Side-chain swaps in a minibinder against a DinB-like protein

A leucine projects from one helix of the target, and side chains from separate helices of the binder gather around it. The target is a DinB-like domain-containing protein from the Terrabacteria group, and the binder is a 75-residue helical minibinder. All structures and outcomes here come from computation, and no affinity has been measured.

Target sequence: MESRDLLLTAFDNVEESVRGALDGVDPALLTVRLDPDANTIAWLVWHLTRVQDDHVAEVAGVEQAYTDAGWADRFALPFPPSAHGYGFSSADVGRTDITDPQLLVDYHADVHRRTAEFLRTLSAADLDRVVDERWDPPVTLGVRLLSVIGDDLQHAGQAALLRGLLERR

Starting binder sequence: MTPEEISAEIDRLLERLFGLRTVEEMEEFMVLSLMPFFKRHPEAQAEFFRRLAEQYPKRDNATVDQFFGPAPRDQ

Computed backbone of the complex, before any changes:
Amino acid sequence: MESRDLLLTAFDNVEESVRGALDGVDPALLTVRLDPDANTIAWLVWHLTRVQDDHVAEVAGVEQAYTDAGWADRFALPFPPSAHGYGFSSADVGRTDITDPQLLVDYHADVHRRTAEFLRTLSAADLDRVVDERWDPPVTLGVRLLSVIGDDLQHAGQAALLRGLLERR
Amino acid sequence: MTPEEISAEIDRLLERLFGLRTVEEMEEFMVLSLMPFFKRHPEAQAEFFRRLAEQYPKRDNATVDQFFGPAPRDQ
């Protein structure tokens, strides 16, 4: 299996994990905090999707979906369109007031579609292209895409865990 | 699988992860081993990453560092 095909399969699995975490969820659970400082399902899914959108668009040299397809306006969050949730205070997590699971699903599906389209343009040589010189060794496109997949899996796993805990309360 | 068997498999997957040395090995590990395990046992996904975070500062692996170490946007 070629690296491009493996990466495409990995992002397909991420999307399945996001859909699974939100499928049939009570919308009221999206913003519930397990304790006063806990992340929410809404923030976890919005954050992972924002990171993938931002990072993939950057390496693809295109505008990210959040601003290009009007998602920032549809979410109507009290943050600049550039925000992706890194370093959010507990208060800012609380201000990530998303109560429509379908909005999260649809945003991720658009980001996934754009990610898949980009990946299909890539050759094996493209994956070895350096995209970040600030590291030793420098980060290649393949490494950058894998780091996004790892971040996605971590946050999607946290969202699924949180949902299960909340549903058993 | 029992919870004890799932926990042992998480540990085995972590040992495999820290033995990987190339991007290609990481791609194959994630797609052919790790993600199928998470599909069969969704409850293991968060626990895998919790244990990874615990072990990461104690292990030396430059390939794993590139995937899970600080990136400019992750710091």
């Amino acid at each position: 299996m070629e690296s491009r095909d493996l990466l495409l399969t990995a992002f397909d699995n991420v999307e399945e994990s996001v859909r699974g975490a939100l499928d049939g969820v009570d919308p009221a659970l999206l913003t519930v905090r397990l304790d006063p400082d806990a992340n929410t399902i809404a923030w976890l899914v919005w954050h992972l999707t924002r990171v993938q959108d931002d990072h993939v668009a950057e390496v693809a040299g295109v505008e990210q979906a959040y601003t290009d397809a009007g998602w920032a306006d549809r979410f109507a969050l009290p943050f600049p369109p550039s925000a992706h949730g890194y370093g959010f205070s507990s208060a800012d997590v609380g201000r990530t007031d998303i109560t429509d699971p379908q909005l999260l699903v649809d945003y991720h599906a658009d980001v996934h579609r754009r990610t898949a389209e980009f990946l299909r343009t890539l050759s094996a040589a493209d994956l070895d292209r350096v995209v970040d010189e600030r590291w030793d060794p420098p980060v290649t496109l393949g490494v950058r895409l894998l780091s996004v997949i790892g971040d996605d899996l971590q946050h999607a796993g946290q969202a699924a865990l949180l949902r299960g805990l909340l549903e058993r309360r | 699988m029992t919870p004890e068997e799932i926990s042992a498999e998480i540990d085995r997957l972590l040992e495999r992860l820290f033995g990987l040395r190339t991007v290609e090995e990481m791609e194959e590990f994630m797609v052919l081993s790790l993600m199928p395990f998470f599909k069969r046992h969704p409850e293991a996904q968060a626990e895998f990453f919790r244990r990874l975070a615990e072990q990461y500062p104690k292990r030396d692996n430059a390939t794993v560092d590139q995937f899970f170490g600080p990136a400019p946007r992750d710091q």

That leucine is the target's L146, touched by V23, M26 and E27 from the binder's second helix and F67 from its fourth. The second helix also runs along the target from S3 to E16, while the third meets target L153, Q154, G157 and L161. Every swap is in the binder. Each mutant is made from and compared with the baseline, the best design so far, which changes only when a mutant ranks better.

D74G removes an acidic side chain near the end of the fourth helix, where it has no steady target contact. The mutant ranks worse. Glycine makes no lasting contact either, and binder K39 loses its hydrogen bond to target N13. Added backbone flexibility may be responsible, but the local contacts do not explain the result.

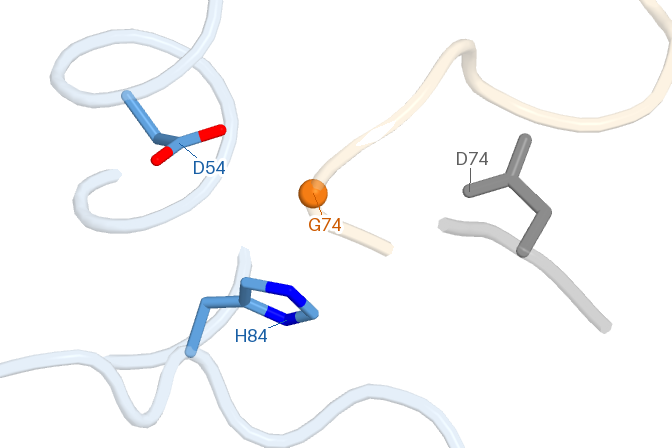
D74G near target D54 and H84, with the old binder laid onto the new pose, the old side chain gray, the new residue orange and target residues blue. The close-ups each come from a single predicted structure, whose polar contacts are dashed; the discussion ignores those that don't recur across predictions.

K39E+D74F pairs an aromatic ring at position 74 with a charge reversal in the second helix, where K39 hydrogen-bonds to target N13 and forms a salt bridge with target E16. The pair scores far below the baseline, and the binder cannot be placed reliably. Repulsion between the new glutamate and target E16 is a plausible cause, though the phenylalanine may contribute.

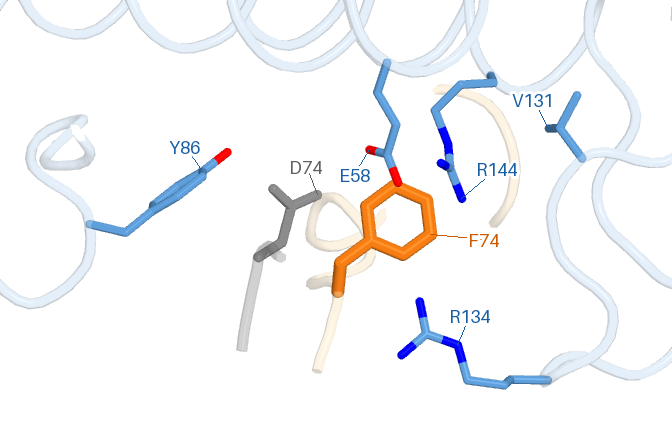
D74F, with the mutant laid onto the earlier pose, among target E58, Y86, V131, R134 and R144.

In E24D+Q45E, the old E24 only grazes target S3, while Q45, in the third helix, hydrogen-bonds to the backbone of target L153 and rests against G157. These swaps are predicted to weaken binding greatly. The pose shifts, E45 bonds to the backbone of target G157 instead, and binder K39 loses its bond to target N13. Glutamine can donate a hydrogen bond to a backbone carbonyl and charged glutamate cannot, which may matter, although neither swap is tested alone.

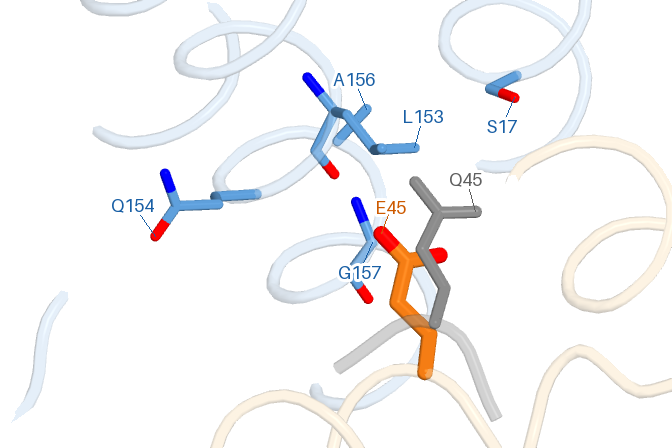
Q45E beside target S17, L153, Q154, A156 and G157.

F49H changes a third-helix ring that lies against target L153 and Q154. The mutant ranks far worse, and no dependable bound arrangement emerges. Histidine is smaller and more polar than phenylalanine, so it probably covers the target's leucine less well and costs more to bury.

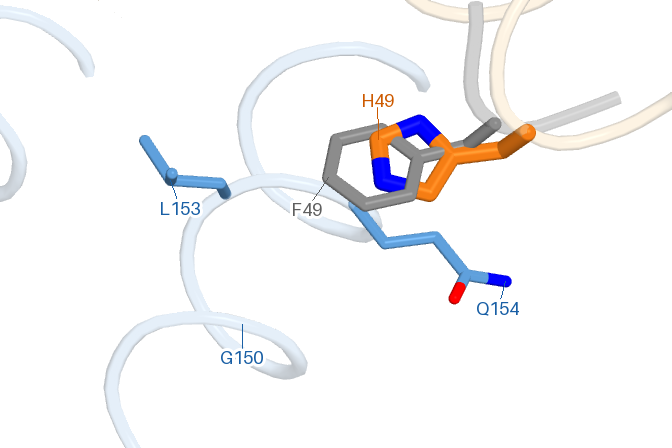
F49H with target G150, L153 and Q154.

F29L replaces a second-helix phenylalanine that has no consistent target contact. It scores below the baseline. The leucine also stays off the target, but binder K39 loses its bond to target N13, binder P72 moves from target R134 and W135 to Y86, and binder P70 meets W135. The ring may support the binder's own fold and so position other residues.

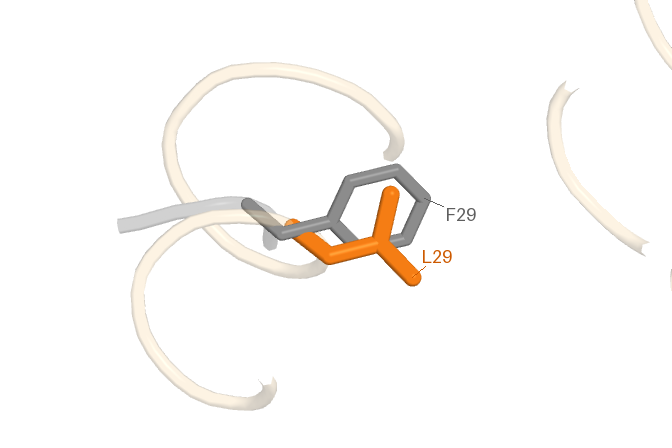
F29L, with no target residue close enough to be drawn.

P72L exchanges the fourth-helix proline that sits against target R134 and W135. This swap is predicted to strengthen binding, and it enters the baseline. The leucine itself only brushes target Q154, but its neighbors gain contacts: binder P70 meets target W135, and binder A71 touches target D151 and makes a backbone hydrogen bond to Q154. Removing proline's backbone constraint may let this segment settle more favorably.

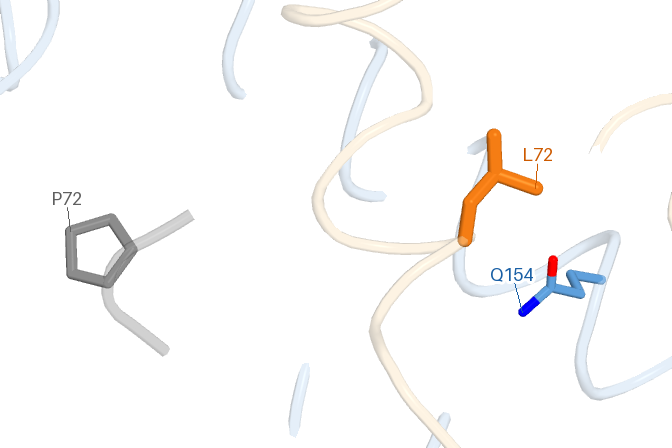
P72L near target Q154, with the old binder laid onto the new pose.

E27R+D74P replaces two acidic residues. E27 hydrogen-bonds to target S3 and touches L6, L7 and L146. In this baseline D74 hydrogen-bonds to target H47, touches Y86 and H155, and lies near the like charge of D151. The mutant ranks far worse. Binder R27 keeps the glutamate's other partners but leaves target L146, P74 hardly reaches target Y86, and binder P70 and A71 lose their packing. A bulky charge among leucines and a rigid proline in place of a hydrogen-bonding residue could each be costly.

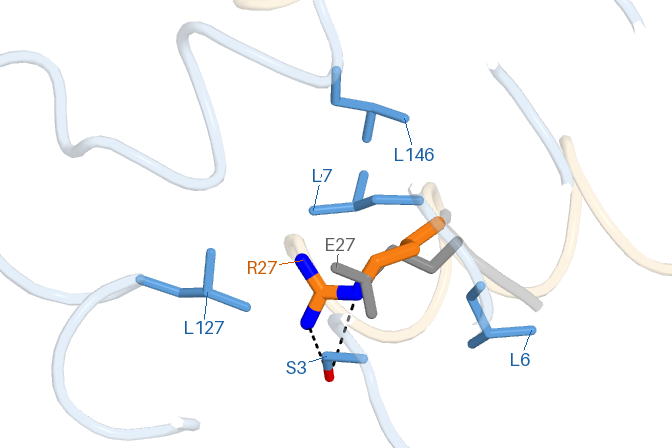
E27R among target S3, L6, L7, L127 and L146.

L72S puts a small polar residue where leucine skims target Q154. It is predicted to diminish binding sharply. Serine contacts target S147, but binder A71 loses both D151 and Q154 on the target, and binder V31 leaves target A10. Serine also lifts proline's constraint, so backbone freedom alone cannot explain P72L. Leucine's bulk or its preference for helices probably matters too.

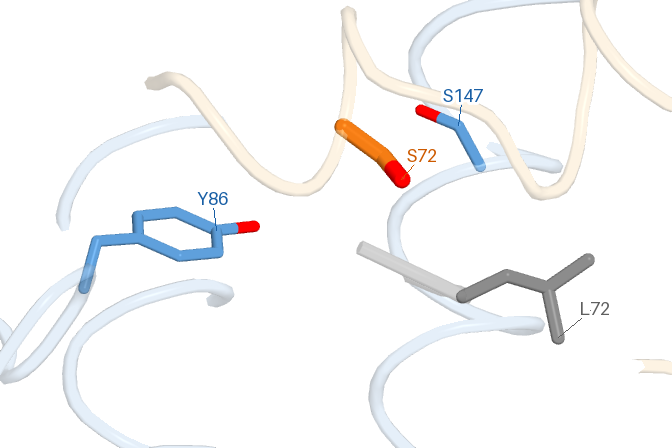
L72S near target Y86 and S147, with the old binder laid onto the new pose.

E28I+A71L alters a glutamate at the fringe of target L6 and the alanine that lies against target D151 and bonds through its backbone to Q154. The result scores far below the baseline, with no trustworthy placement of the binder. Leucine may be too large for the space alanine occupies, though an effect of E28I cannot be excluded.

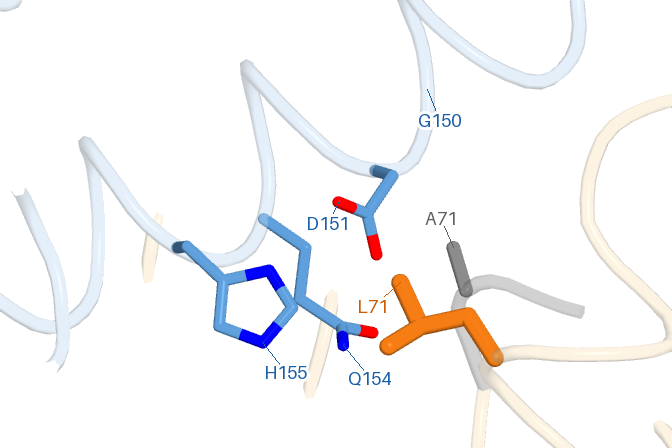
A71L, with the mutant laid onto the earlier pose, beside target G150, D151, Q154 and H155.

E27L changes the glutamate that hydrogen-bonds to target S3 and lies among target L6, L7 and L146. The mutant ranks better and becomes the baseline. Leucine touches the same residues without the hydrogen bond, while binder P70 slips off target W135. A nonpolar side chain likely suits this cluster of leucines because it avoids the cost of stripping water from a charge.

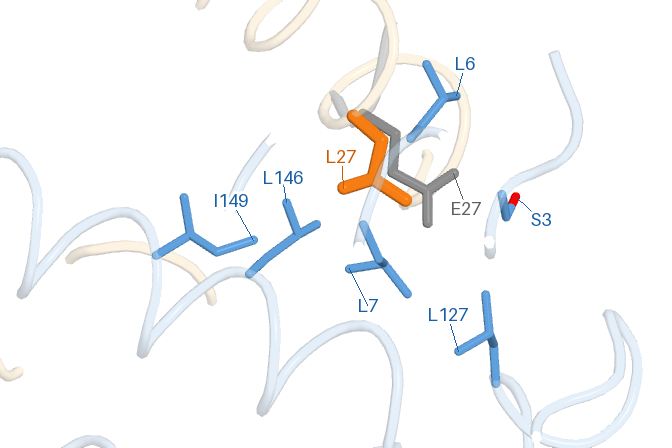
E27L among target S3, L6, L7, L127, L146 and I149.

T63L replaces a fourth-helix threonine with no regular partner on the target. It ranks about level with the baseline and is not kept. The leucine makes only glancing contact with target V143, probably burying too little surface to matter.

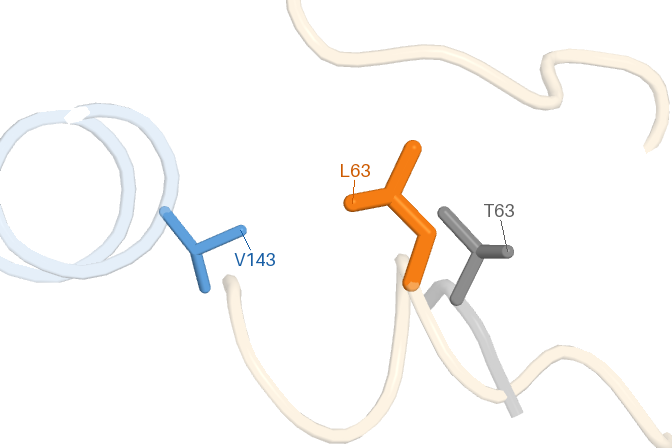
T63L near target V143.

V23I+F67Y slightly enlarges two residues flanking target L146, with V23 also touching target G142 and F67 touching target V143. Predicted binding is essentially unchanged. Both new residues keep those partners, while binder M30 gains target L146 and binder Q66 loses target V143. The extra carbon and hydroxyl appear to be tolerated together without net benefit.

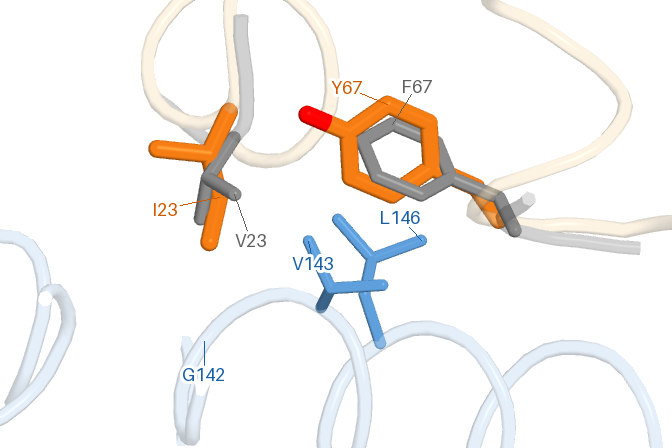
F67Y and V23I around target G142, V143 and L146.

L32G+F67V trims a second-helix leucine that has no steady target contact, along with the ring lying on target V143 and L146. The pair is predicted to boost binding, and both swaps are carried forward. V67 keeps only target L146. Binder M30 now reaches that leucine too, and binder Q66 and P70 meet target W135, although binder A71 loses its bond to target Q154. Less bulk may let neighboring residues approach the target, but the credit cannot be assigned to either swap.

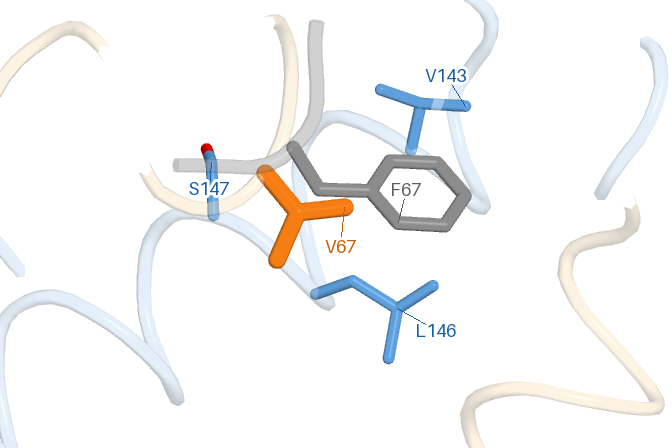
F67V beside target V143, L146 and S147.

V67A further shortens the side chain resting on target L146. The mutant scores about the same, so valine stays. Alanine touches target L146 and S147, and binder Q45 and A71 gain hydrogen bonds to target S17 and Q154, respectively. Meanwhile binder L27, M30 and Q66 each lose some packing, so the gains and losses may cancel.

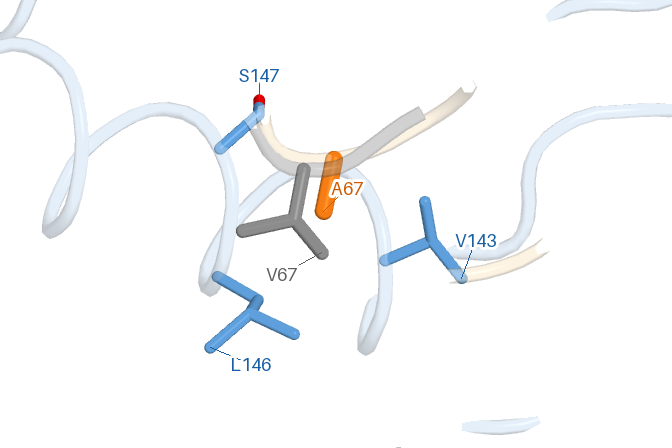
V67A beside target V143, L146 and S147.

D60H+D65Y replaces a loop aspartate with no lasting target contact and a fourth-helix aspartate that just reaches target W135. The ranking hardly moves, and the baseline stands. H60 stays off the target, while Y65 lies against the tryptophan. Contact between aromatic rings is often favorable, but this pair of swaps shows no clear gain from it.

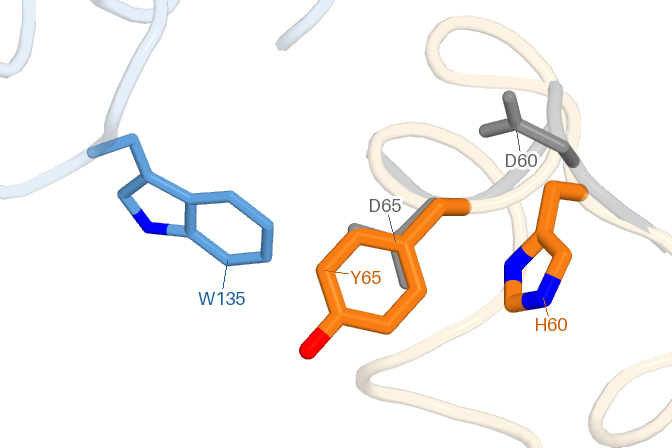
D65Y and D60H with target W135.

E24G removes a second-helix side chain that lightly touches target S3. It scores on a par with the baseline and is set aside. Glycine has no stable contact, but binder E28 meets target L6, and binder P70 and D74 gain hydrogen bonds to target Y86 and H47, respectively. These additions may be minor, or offset by glycine's tendency to loosen a helix.

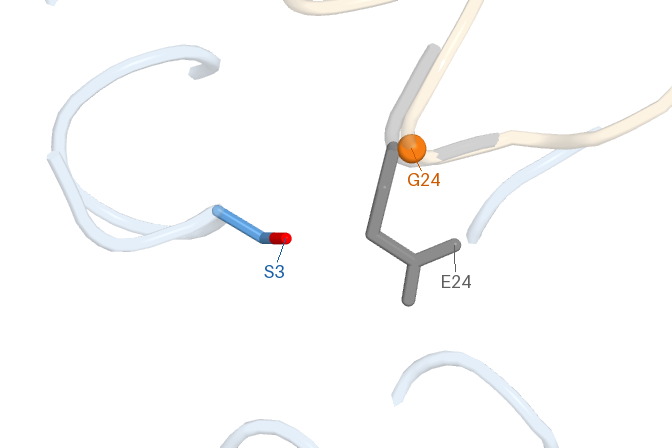
E24G near target S3.

A46I enlarges a third-helix alanine that touches target L161. Predicted binding stays about the same, and alanine is retained. Isoleucine spreads across target G157, Q158 and L161, while binder D74 bonds to target H47 and comes near the negative charge of target D151. There seems to be room for the larger residue, but little reward for filling it.

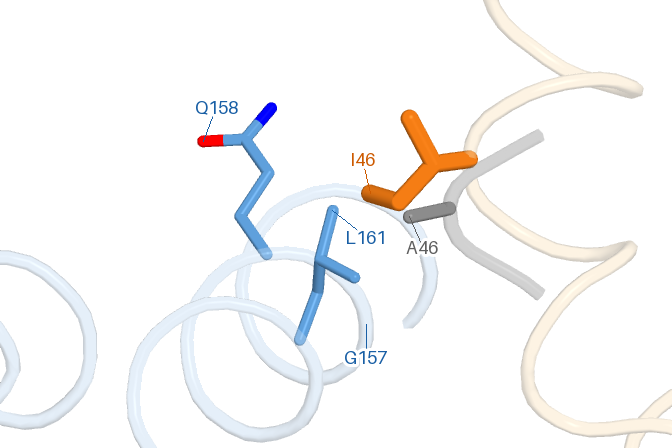
A46I against target G157, Q158 and L161.

The best design overall carries E27L+L32G+F67V+P72L. It ranks far better than the start, and its interface is predicted with confidence.

Final binder sequence: MTPEEISAEIDRLLERLFGLRTVEEMLEFMVGSLMPFFKRHPEAQAEFFRRLAEQYPKRDNATVDQVFGPALRDQ

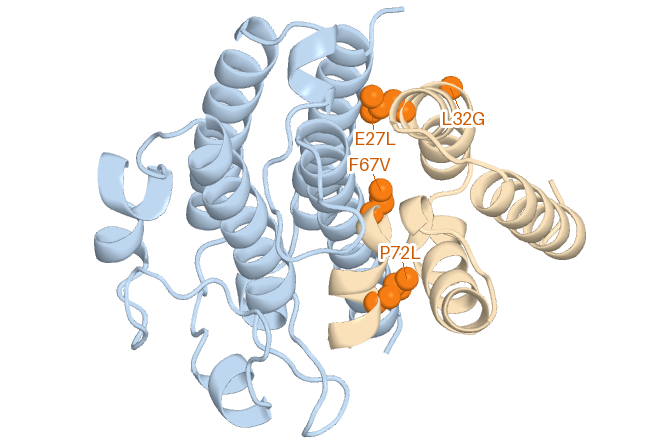
The whole final complex, with the target pale blue, the binder pale orange and the side chains that differ from the start as orange spheres.

The predictions favor a nonpolar face on the binder's second helix. Binder V23, M26, L27 and M30 surround target L146, and binder V31 and M35 extend the cover over target L6, A10 and L153. At position 27, leucine is preferred to glutamate even at the price of a hydrogen bond. Position 67 needs no ring, since valine and alanine rank alike alongside G32. Position 49 favors phenylalanine over histidine against target L153 and Q154.

Around this core, the favored designs keep binder K39 by target N13 and E16, binder Q45 on the backbone of target L153, and binder Q66 on the backbone of target P137. They have a small residue at 71, leucine at 72, aspartate at 74 and phenylalanine at 29, even though L72 and F29 have little direct contact with the target.

The predictions argue against histidine at 49, serine or proline at 72, glycine at 74 and leucine at 29. With less certainty, because these swaps come in pairs, they also disfavor negative charge at 39 or 45, arginine at 27 and bulk at 71. Larger nonpolar side chains at 46 or 63 bring no predicted advantage.